Designing a minibinder for a Bauldia litoralis response regulator

The target is a response regulator receiver domain-containing protein from Bauldia litoralis, or one domain of it: MTETHGKLAIFVLEDEFIIADEIASILEDAGHSVIGPAATVEAALARLQGDAVPDVAIIDANLRGDSSLPVAERLRELKVPFCLCTGYRSNDLTSEFGEVAMVQKPVSPRAILETIRKLAPVAGGA

The starting minibinder has 65 residues: MSEEEKMRIYFELLEEARELVRAGAGGEEEIARALRDFRRNPTEAALETVRRLLREMRRELARRQ

In silico complex, binder last:
């Protein structure tokens, strides 16, 4: 049953299983489909080569010391809007990633769904 | 207990689970499911399940010393 502003295919990049599972369940509860979650830059890049281009992406800024910048660059090439998930606010993320939406951990259902709504194309305001 | 308090408790439990997993405790899939169930339906039974699993994880780490 469709009960949201429109179903989106949302790509998730997050290396912590508990966080990835939580994000996926929040998005699915809201009526969206989840691509991934992917836990590494390599898995994310491989997934983004597939037939299904996501409508929006949520990516962790740092994957246990590995930068997610290559994934962000690929998403920009694909013209997929995305936000960064971060454990704290950092001006260094703007220097590395440029202007980008951010969601602070711990991720609340309200915060993540509101960010997704702002990133996705508006379907007429309803 | 208010809805705001239930969400605060949820985040505290989530952070504890993350810390225990990072410290090497097992049961990652089980605690993730219990946390999700509590977030979706924050009953006392769901809370008790999360707390029991966290205690088991803590005891596991303590036995390794």
């Amino acid at each position: 049953m469709t009960e949201t502003h429109g179903k989106l295919a949302i790509f998730v990049l997050e290396d912590e299983f508990i966080i990835a599972d939580e994000i996926a369940s929040i998005l699915e509860d809201a009526g969206h489909s989840v691509i991934g979650p992917a836990a590494t830059v390599e898995a994310a890049l491989a997934r983004l080569q597939g037939d299904a281009v996501p409508d929006v992406a949520i990516i962790d800024a740092n994957l246990r010391g590995d930068s997610s910048l290559p994934v962000a660059e690929r998403l920009r090439e694909l013209k997929v809007p995305f936000c960064l998930c971060t454990g704290y606010r950092s001006n260094d993320l703007t220097s590395e990633f440029g202007e980008v939406a951010m969601v602070q951990k711990p991720v609340s259902p309200r915060a993540i769904l509101e960010t997704i709504r702002k990133l996705a194309p508006v379907a007429g305001g309803a | 207990m208010s809805e705001e308090e239930k969400m605060r408790i949820y985040f505290e439990l989530l952070e504890e689970a993350r810390e225990l997993v990072r410290a090497g405790a097992g049961g990652e899939e089980e605690i993730a499911r219990a946390l999700r169930d509590f977030r979706r339906n924050p009953t006392e039974a769901a809370l008790e399940t999360v707390r029991r699993l966290l205690r088991e994880m803590r005891r596991e780490l303590a036995r390794r010393q």

The target site combines hydrophobic F17, I18, I19 and I26, acidic E16, D21, E22 and D29, polar S25, and the stretch P106, V107, S108 and P109. Two binder helices face it. Below, target residues are always labelled as such, and all others belong to the binder. The structures and the effects on binding all come from computer prediction, not from measurement.

1. F11 in helix 1 rests on target P106, V107 and S108, and E29 in helix 2 on target F17. Do F11->L and E29->H raise binding? Prediction: they do, and this variant becomes the current lead. L11 keeps target S108, H29 keeps target F17, V21 and I31 gain target I18, and R18 settles against target E16. Less bulk or less negative charge may help, but neither replacement is tested alone.

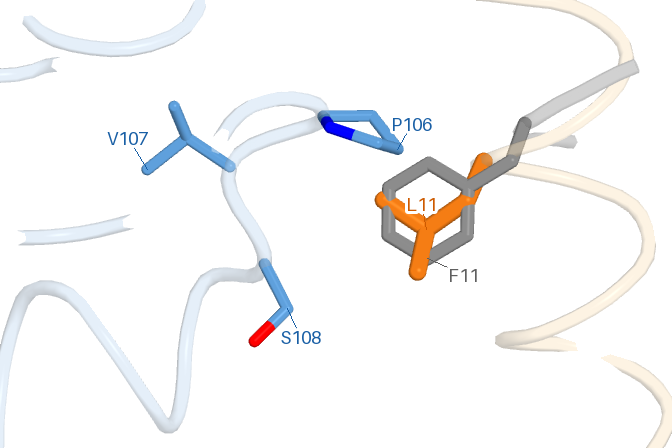
F11->L beside target P106, V107 and S108, with the old side chain gray, the new one orange and target residues blue. These views use one predicted model apiece and draw its polar contacts as dashes; some don't hold up in repeat predictions, and the text doesn't count them.

2. In helix 2, I31 touches target I18, and A32 touches target F17, I18 and D21. Do I31->V and A32->H leave binding unchanged? Prediction: no, binding falls sharply. H32 hydrogen-bonds to target E22, but V31 only grazes target I18 and R36 loses its salt bridge to target D21. The ring probably crowds a tight spot.

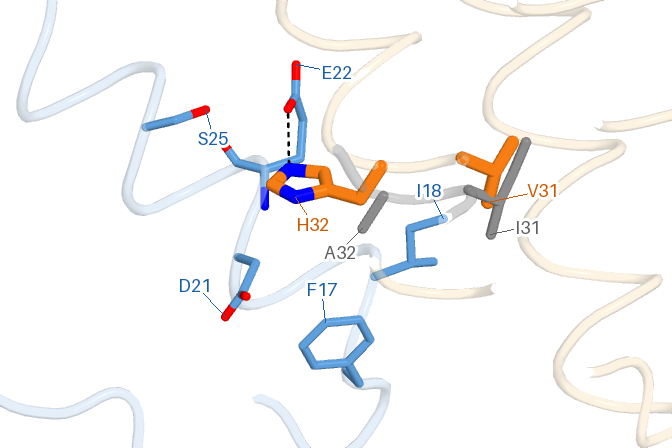
A32->H and I31->V with target F17, I18, D21 and E22.

3. L11 lies against target S108, and I31 against target I18. Is there any binding penalty from L11->N with I31->F? Prediction: yes, a large one. No reliable bound arrangement emerges, so there are no new contacts to read. Lost hydrophobicity at 11 or added bulk at 31 could be responsible.

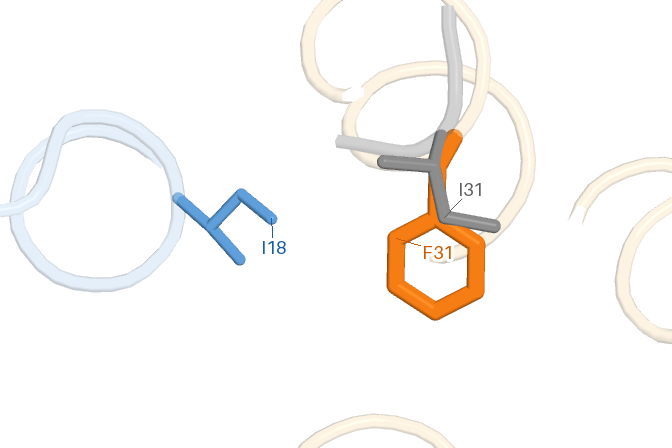
I31->F near target I18, overlaid on the current lead's pose.

4. Y10 in helix 1 hydrogen-bonds to target E22, while L35 in helix 2 brushes target I18 and E22. Do Y10->H and L35->R make a better, worse or equivalent binder? Prediction: a much worse binder, with no dependable placement on the target. Histidine may be too short for the hydrogen bond, and arginine may fit poorly in leucine's space.

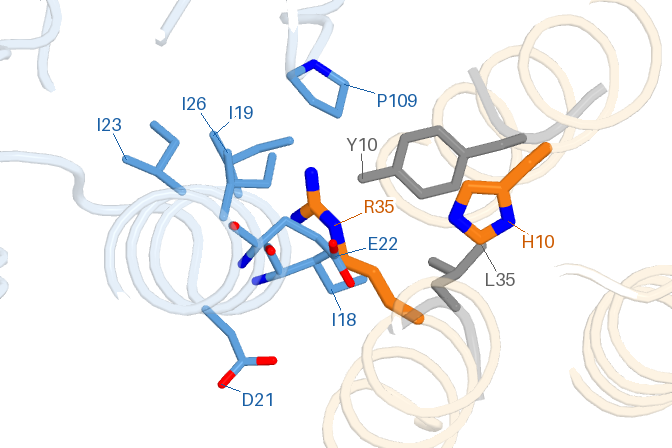
L35->R and Y10->H around target I18 and E22, overlaid on the current lead's pose.

5. E28 in helix 2 leans on target F17. Which way does affinity move with E28->K? Prediction: upward, and the replacement joins the current lead. K28 still meets target F17, while L14 and A17 gain contact with target I18 and I31 eases away from it. Lysine's hydrocarbon stem can cover the ring, and its positive charge probably suits this acidic site, although no new salt bridge appears.

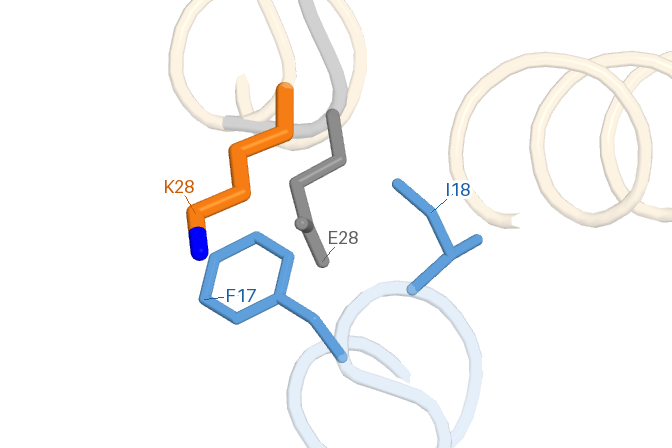
E28->K beside target F17 and I18.

6. In helix 1, L11 now skims target P106 and V107, and L14 sits against target I18, I19 and E22. Does the variant with L11->F and L14->Q bind less well than the current lead? Prediction: yes, far less well. F11 covers target P106, V107 and S108, but Q14 lacks the contact with target E22, M7 leaves target P109, and R39 leaves target I26. The pair seems to unsettle the surrounding packing.

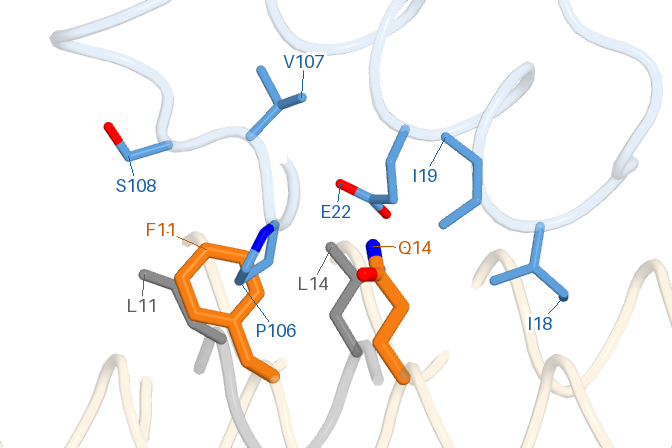
L14->Q and L11->F with target I18, I19, E22 and P106 to S108.

7. L14 contacts target I18, I19 and E22. Does L14->Q on its own raise binding? Prediction: it doesn't; it lowers it greatly, and the binder's position becomes uncertain. With the present neighbours, a polar amide is apparently a poor substitute for leucine against the target's isoleucines.

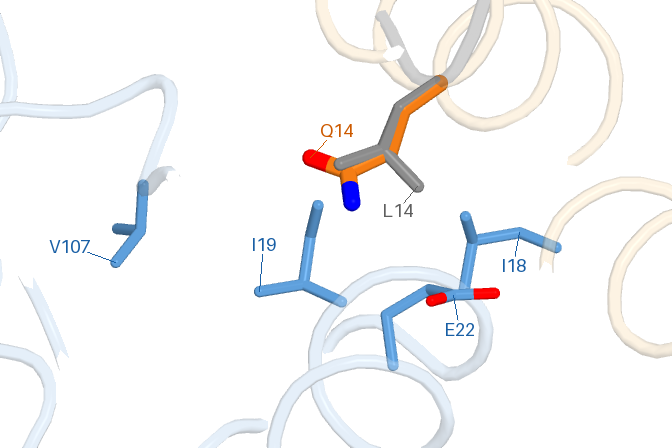
L14->Q near target I18, I19, E22 and V107, overlaid on the current lead's pose.

8. V21 in helix 1 touches target I18. R39 in helix 2 forms salt bridges with target E22 and D29, hydrogen-bonds to target S25, and lies along target I26 and P109. Do V21->W and R39->H leave binding unchanged? Prediction: no, it drops steeply, with no trustworthy complex. Histidine probably cannot span arginine's partners, and tryptophan may be too large.

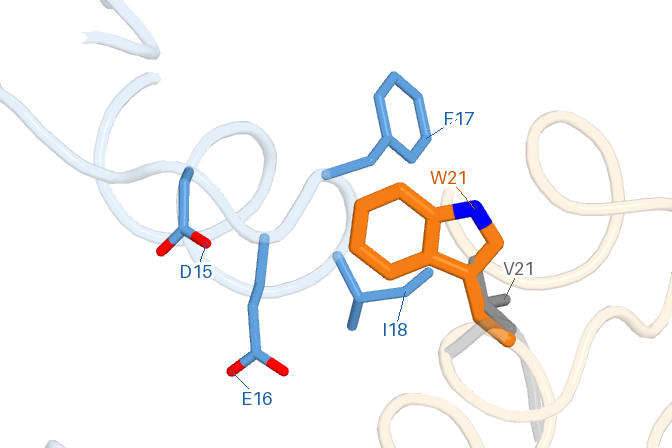
V21->W near target E16, F17 and I18, overlaid on the current lead's pose.

9. R18 and R22 in helix 1 both form salt bridges with target E16, and R18 also touches target I19. Any binding penalty from R18->Y with R22->N? Prediction: yes, a heavy one. Y18 rests on target I18 and I19, and N22 hydrogen-bonds to target E16. These neutral contacts likely fail to make up for losing both charge pairs.

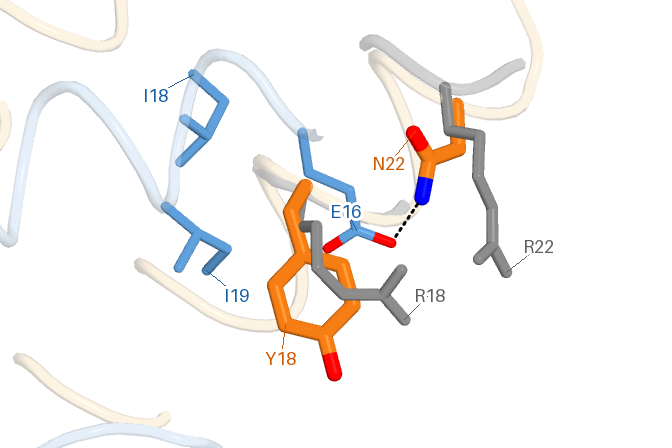
R18->Y and R22->N with target E16, I18 and I19.

10. I31 and L35 both lightly touch target I18, and L35 also grazes target E22. Is the variant with I31->F and L35->Q better, worse or equivalent? Prediction: a far worse binder. F31 meets target I18 and Q35 hydrogen-bonds to target E22, but L14 loses target I18 and I19, and M7 loses target P109. Gains on helix 2 appear to come at the expense of helix 1.

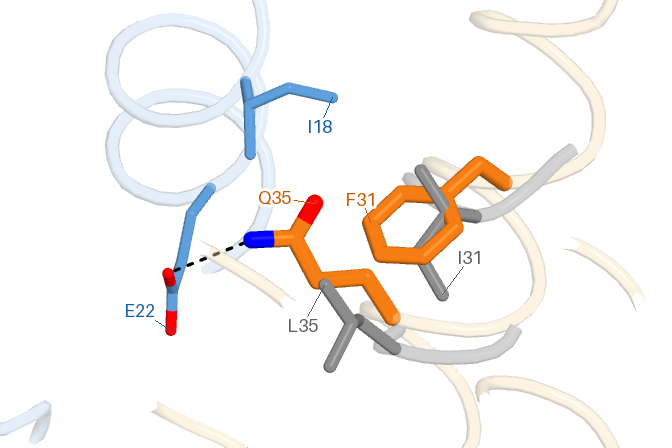
L35->Q and I31->F with target I18 and E22.

11. R36 in helix 2 makes a salt bridge to target D21, a backbone hydrogen bond with target E22, and contact with target S25. Where does affinity go with R36->Q? Prediction: a long way down. Q36 retains only a hydrogen bond to target D21, suggesting that arginine's charge and reach matter here.

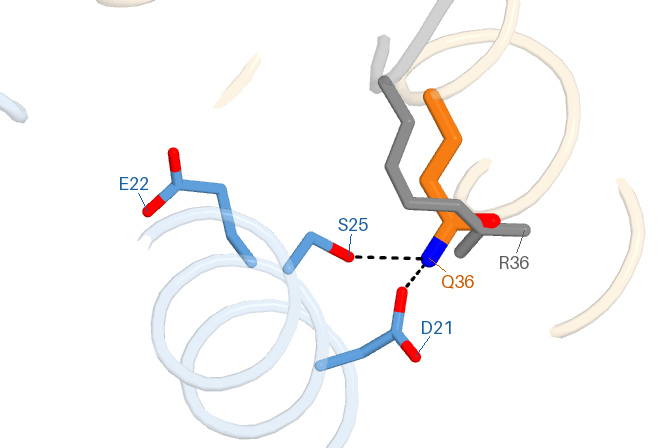
R36->Q beside target D21, E22 and S25.

12. L14 touches target I18, I19 and E22, while R18, a helical turn away, pairs with target E16 and touches target I19. Does the variant with L14->Q and R18->T bind less well than the current lead? Prediction: no, it binds better, and both replacements carry forward. Q14 contacts target I19, P106 and V107 and hydrogen-bonds to the backbone of target V107. T18 touches target E16 and I19 without a salt bridge. Since L14->Q alone is harmful, the smaller threonine may be what lets glutamine reach the target loop.

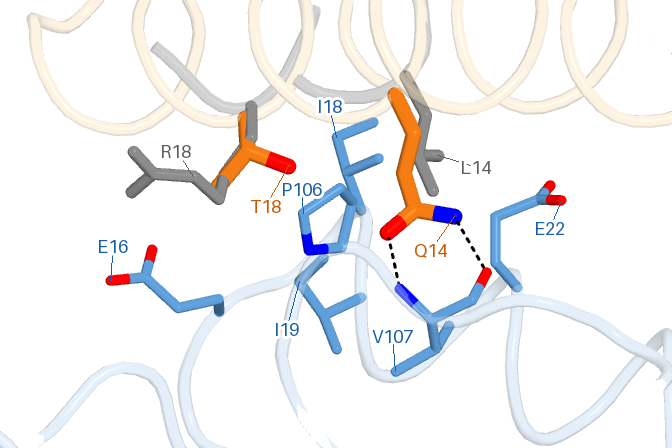
L14->Q and R18->T with target E16, I19, P106 and V107.

13. R36 pairs with target D21, and R39 with target E22 and D29. Do R36->H and R39->L strengthen binding? Prediction: they don't; they weaken it severely, and no convincing bound structure results. The likely cause is that shorter, largely uncharged side chains leave these acids without their partners.

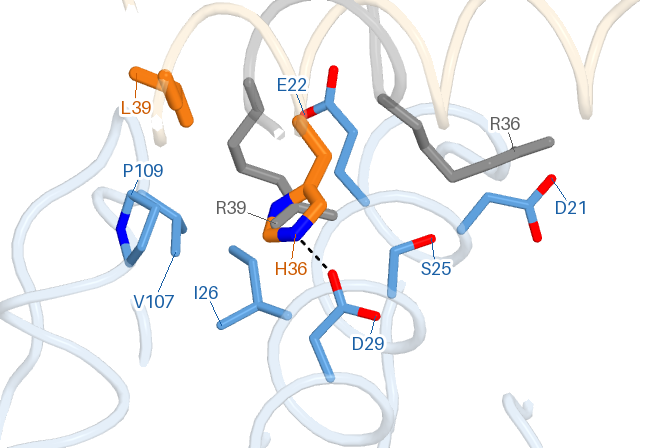
R36->H and R39->L with target D21, E22, S25 and D29.

14. A32 sits just within reach of target F17, I18, D21 and E22, and R36 engages target D21 and S25. Is binding unchanged by A32->R with R36->I? Prediction: no, it goes far down, and the binder cannot be placed with confidence. Isoleucine cannot form the salt bridge, and an arginine one turn earlier probably lacks room to take over.

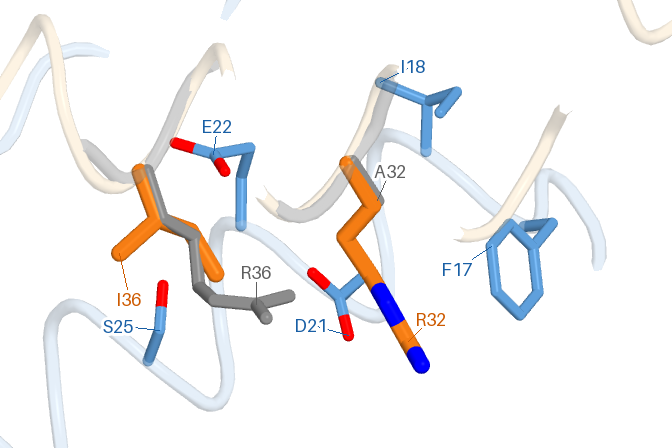
A32->R and R36->I near target F17, D21 and S25, overlaid on the current lead's pose.

15. R39 reaches target E22, S25, I26, D29 and P109. Does R39->M carry a binding penalty? Prediction: yes, a large one. M39 merely brushes target P109, and M7, L11 and Q14 lose contact with target P109, S108 and P106 respectively. A long side chain without charge seems insufficient, and arginine's polar network may also steady helix 1.

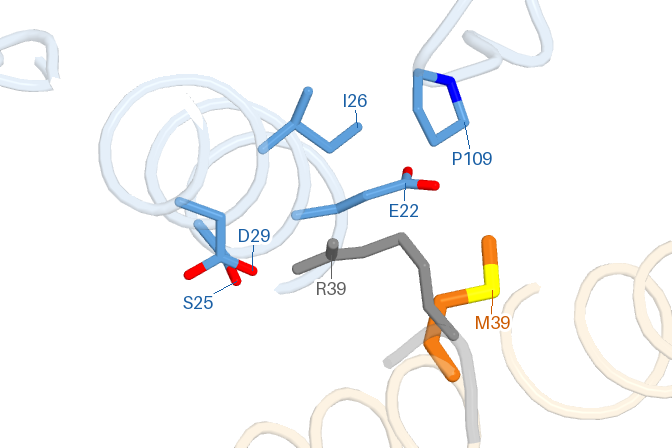
R39->M with target E22, S25, I26, D29 and P109.

16. A32 makes only glancing contact with target F17, I18, D21 and E22. Does A32->N give a better, worse or equivalent binder? Prediction: a much worse one. N32 presses on target F17, I18 and D21 and hydrogen-bonds to that aspartate, so the contacts alone do not explain the loss. Crowding or the cost of burying a polar group would fit the histidine and arginine variants too.

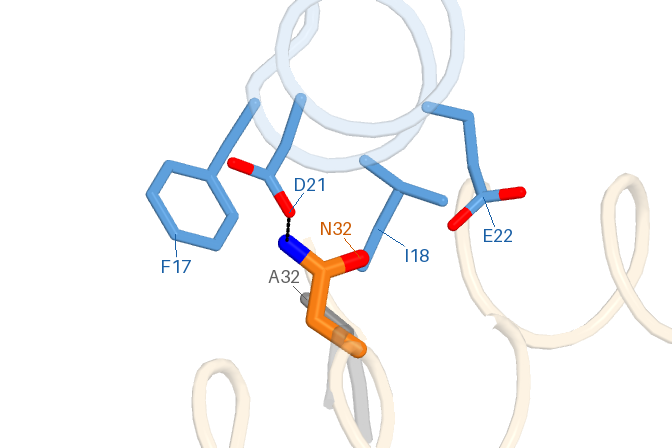
A32->N beside target F17, I18, D21 and E22.

17. In helix 2, K28 rests on target F17 and R40 forms a salt bridge with target D29. In which direction do K28->A and R40->K move affinity? Prediction: sharply downward. Both contacts persist, though Q14 loses its packing against target V107. This hardly accounts for so large a drop; the missing charge at 28 may contribute.

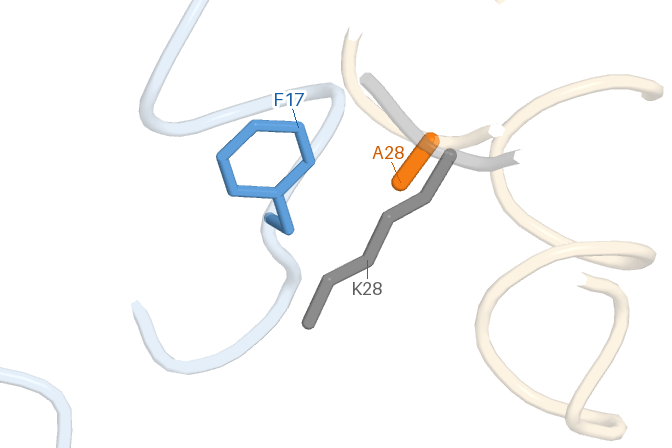
K28->A beside target F17.

18. Q14 touches target I19 and P106 and hydrogen-bonds to the backbone of target V107. Does the Q14->Y variant bind less well than the current lead? Prediction: yes, much less well. Y14 lies on target I18, I19 and E22 instead. Leucine has the same partners in earlier designs, so tyrosine's bulk may add to the cost of leaving the loop.

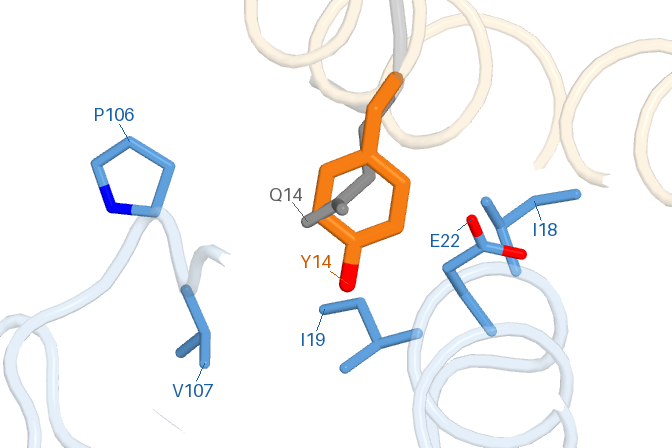
Q14->Y with target I18, I19, E22, P106 and V107.

19. I31 has only a faint contact with target I18. Does I31->V raise binding? Prediction: it doesn't; binding is about flat, and the current lead keeps I31. V31 makes the same faint contact, so the lost carbon seems to matter little. This points to A32->H as the likelier problem in variant 2, although the background differs.

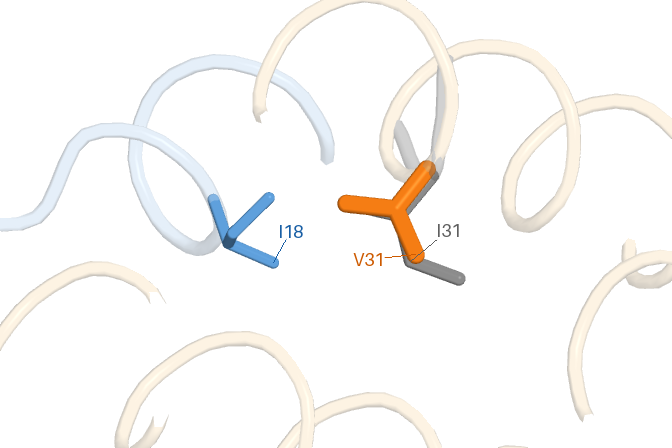
I31->V beside target I18.

The best design carries F11->L, L14->Q, R18->T, E28->K and E29->H. Its interface is modelled with confidence, and it is predicted to bind far better than the start.

Its sequence is: MSEEEKMRIYLELQEEATELVRAGAGGKHEIARALRDFRRNPTEAALETVRRLLREMRRELARRQ

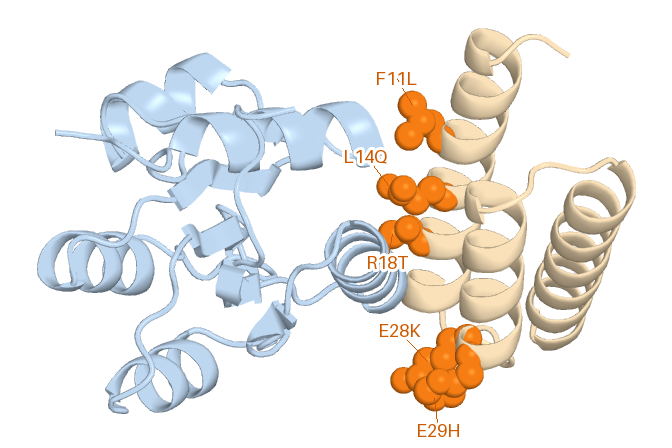
The final complex, with the target pale blue, the binder pale orange and side chains that differ from the start as orange spheres.

Against this target, the predictions favor long, positive side chains facing the acids: R36 for target D21, R39 for target E22 and D29, R40 for target D29, and R22 for target E16. The evidence is clearest for R36 and R39, where single neutral replacements are very costly. Beside target F17, lysine is favored over glutamate at 28, with H29 sharing the ring.

On helix 1, the favored arrangement has Y10 hydrogen-bonding to target E22, A17 and V21 covering target I18, and M7 and L11 lying along target P106 to P109. Glutamine at 14 reaches the backbone of target V107, but is favored only in company with T18.

The predictions also favor keeping alanine at 32, while 31 accepts isoleucine or valine. They argue against removing the helix 2 arginines, enlarging 32, or placing tyrosine at 14. Phenylalanine at 31 and polar residues at 35 look risky too, though they appear only in paired replacements. An added hydrogen bond is not expected to help if it disturbs the fit around it.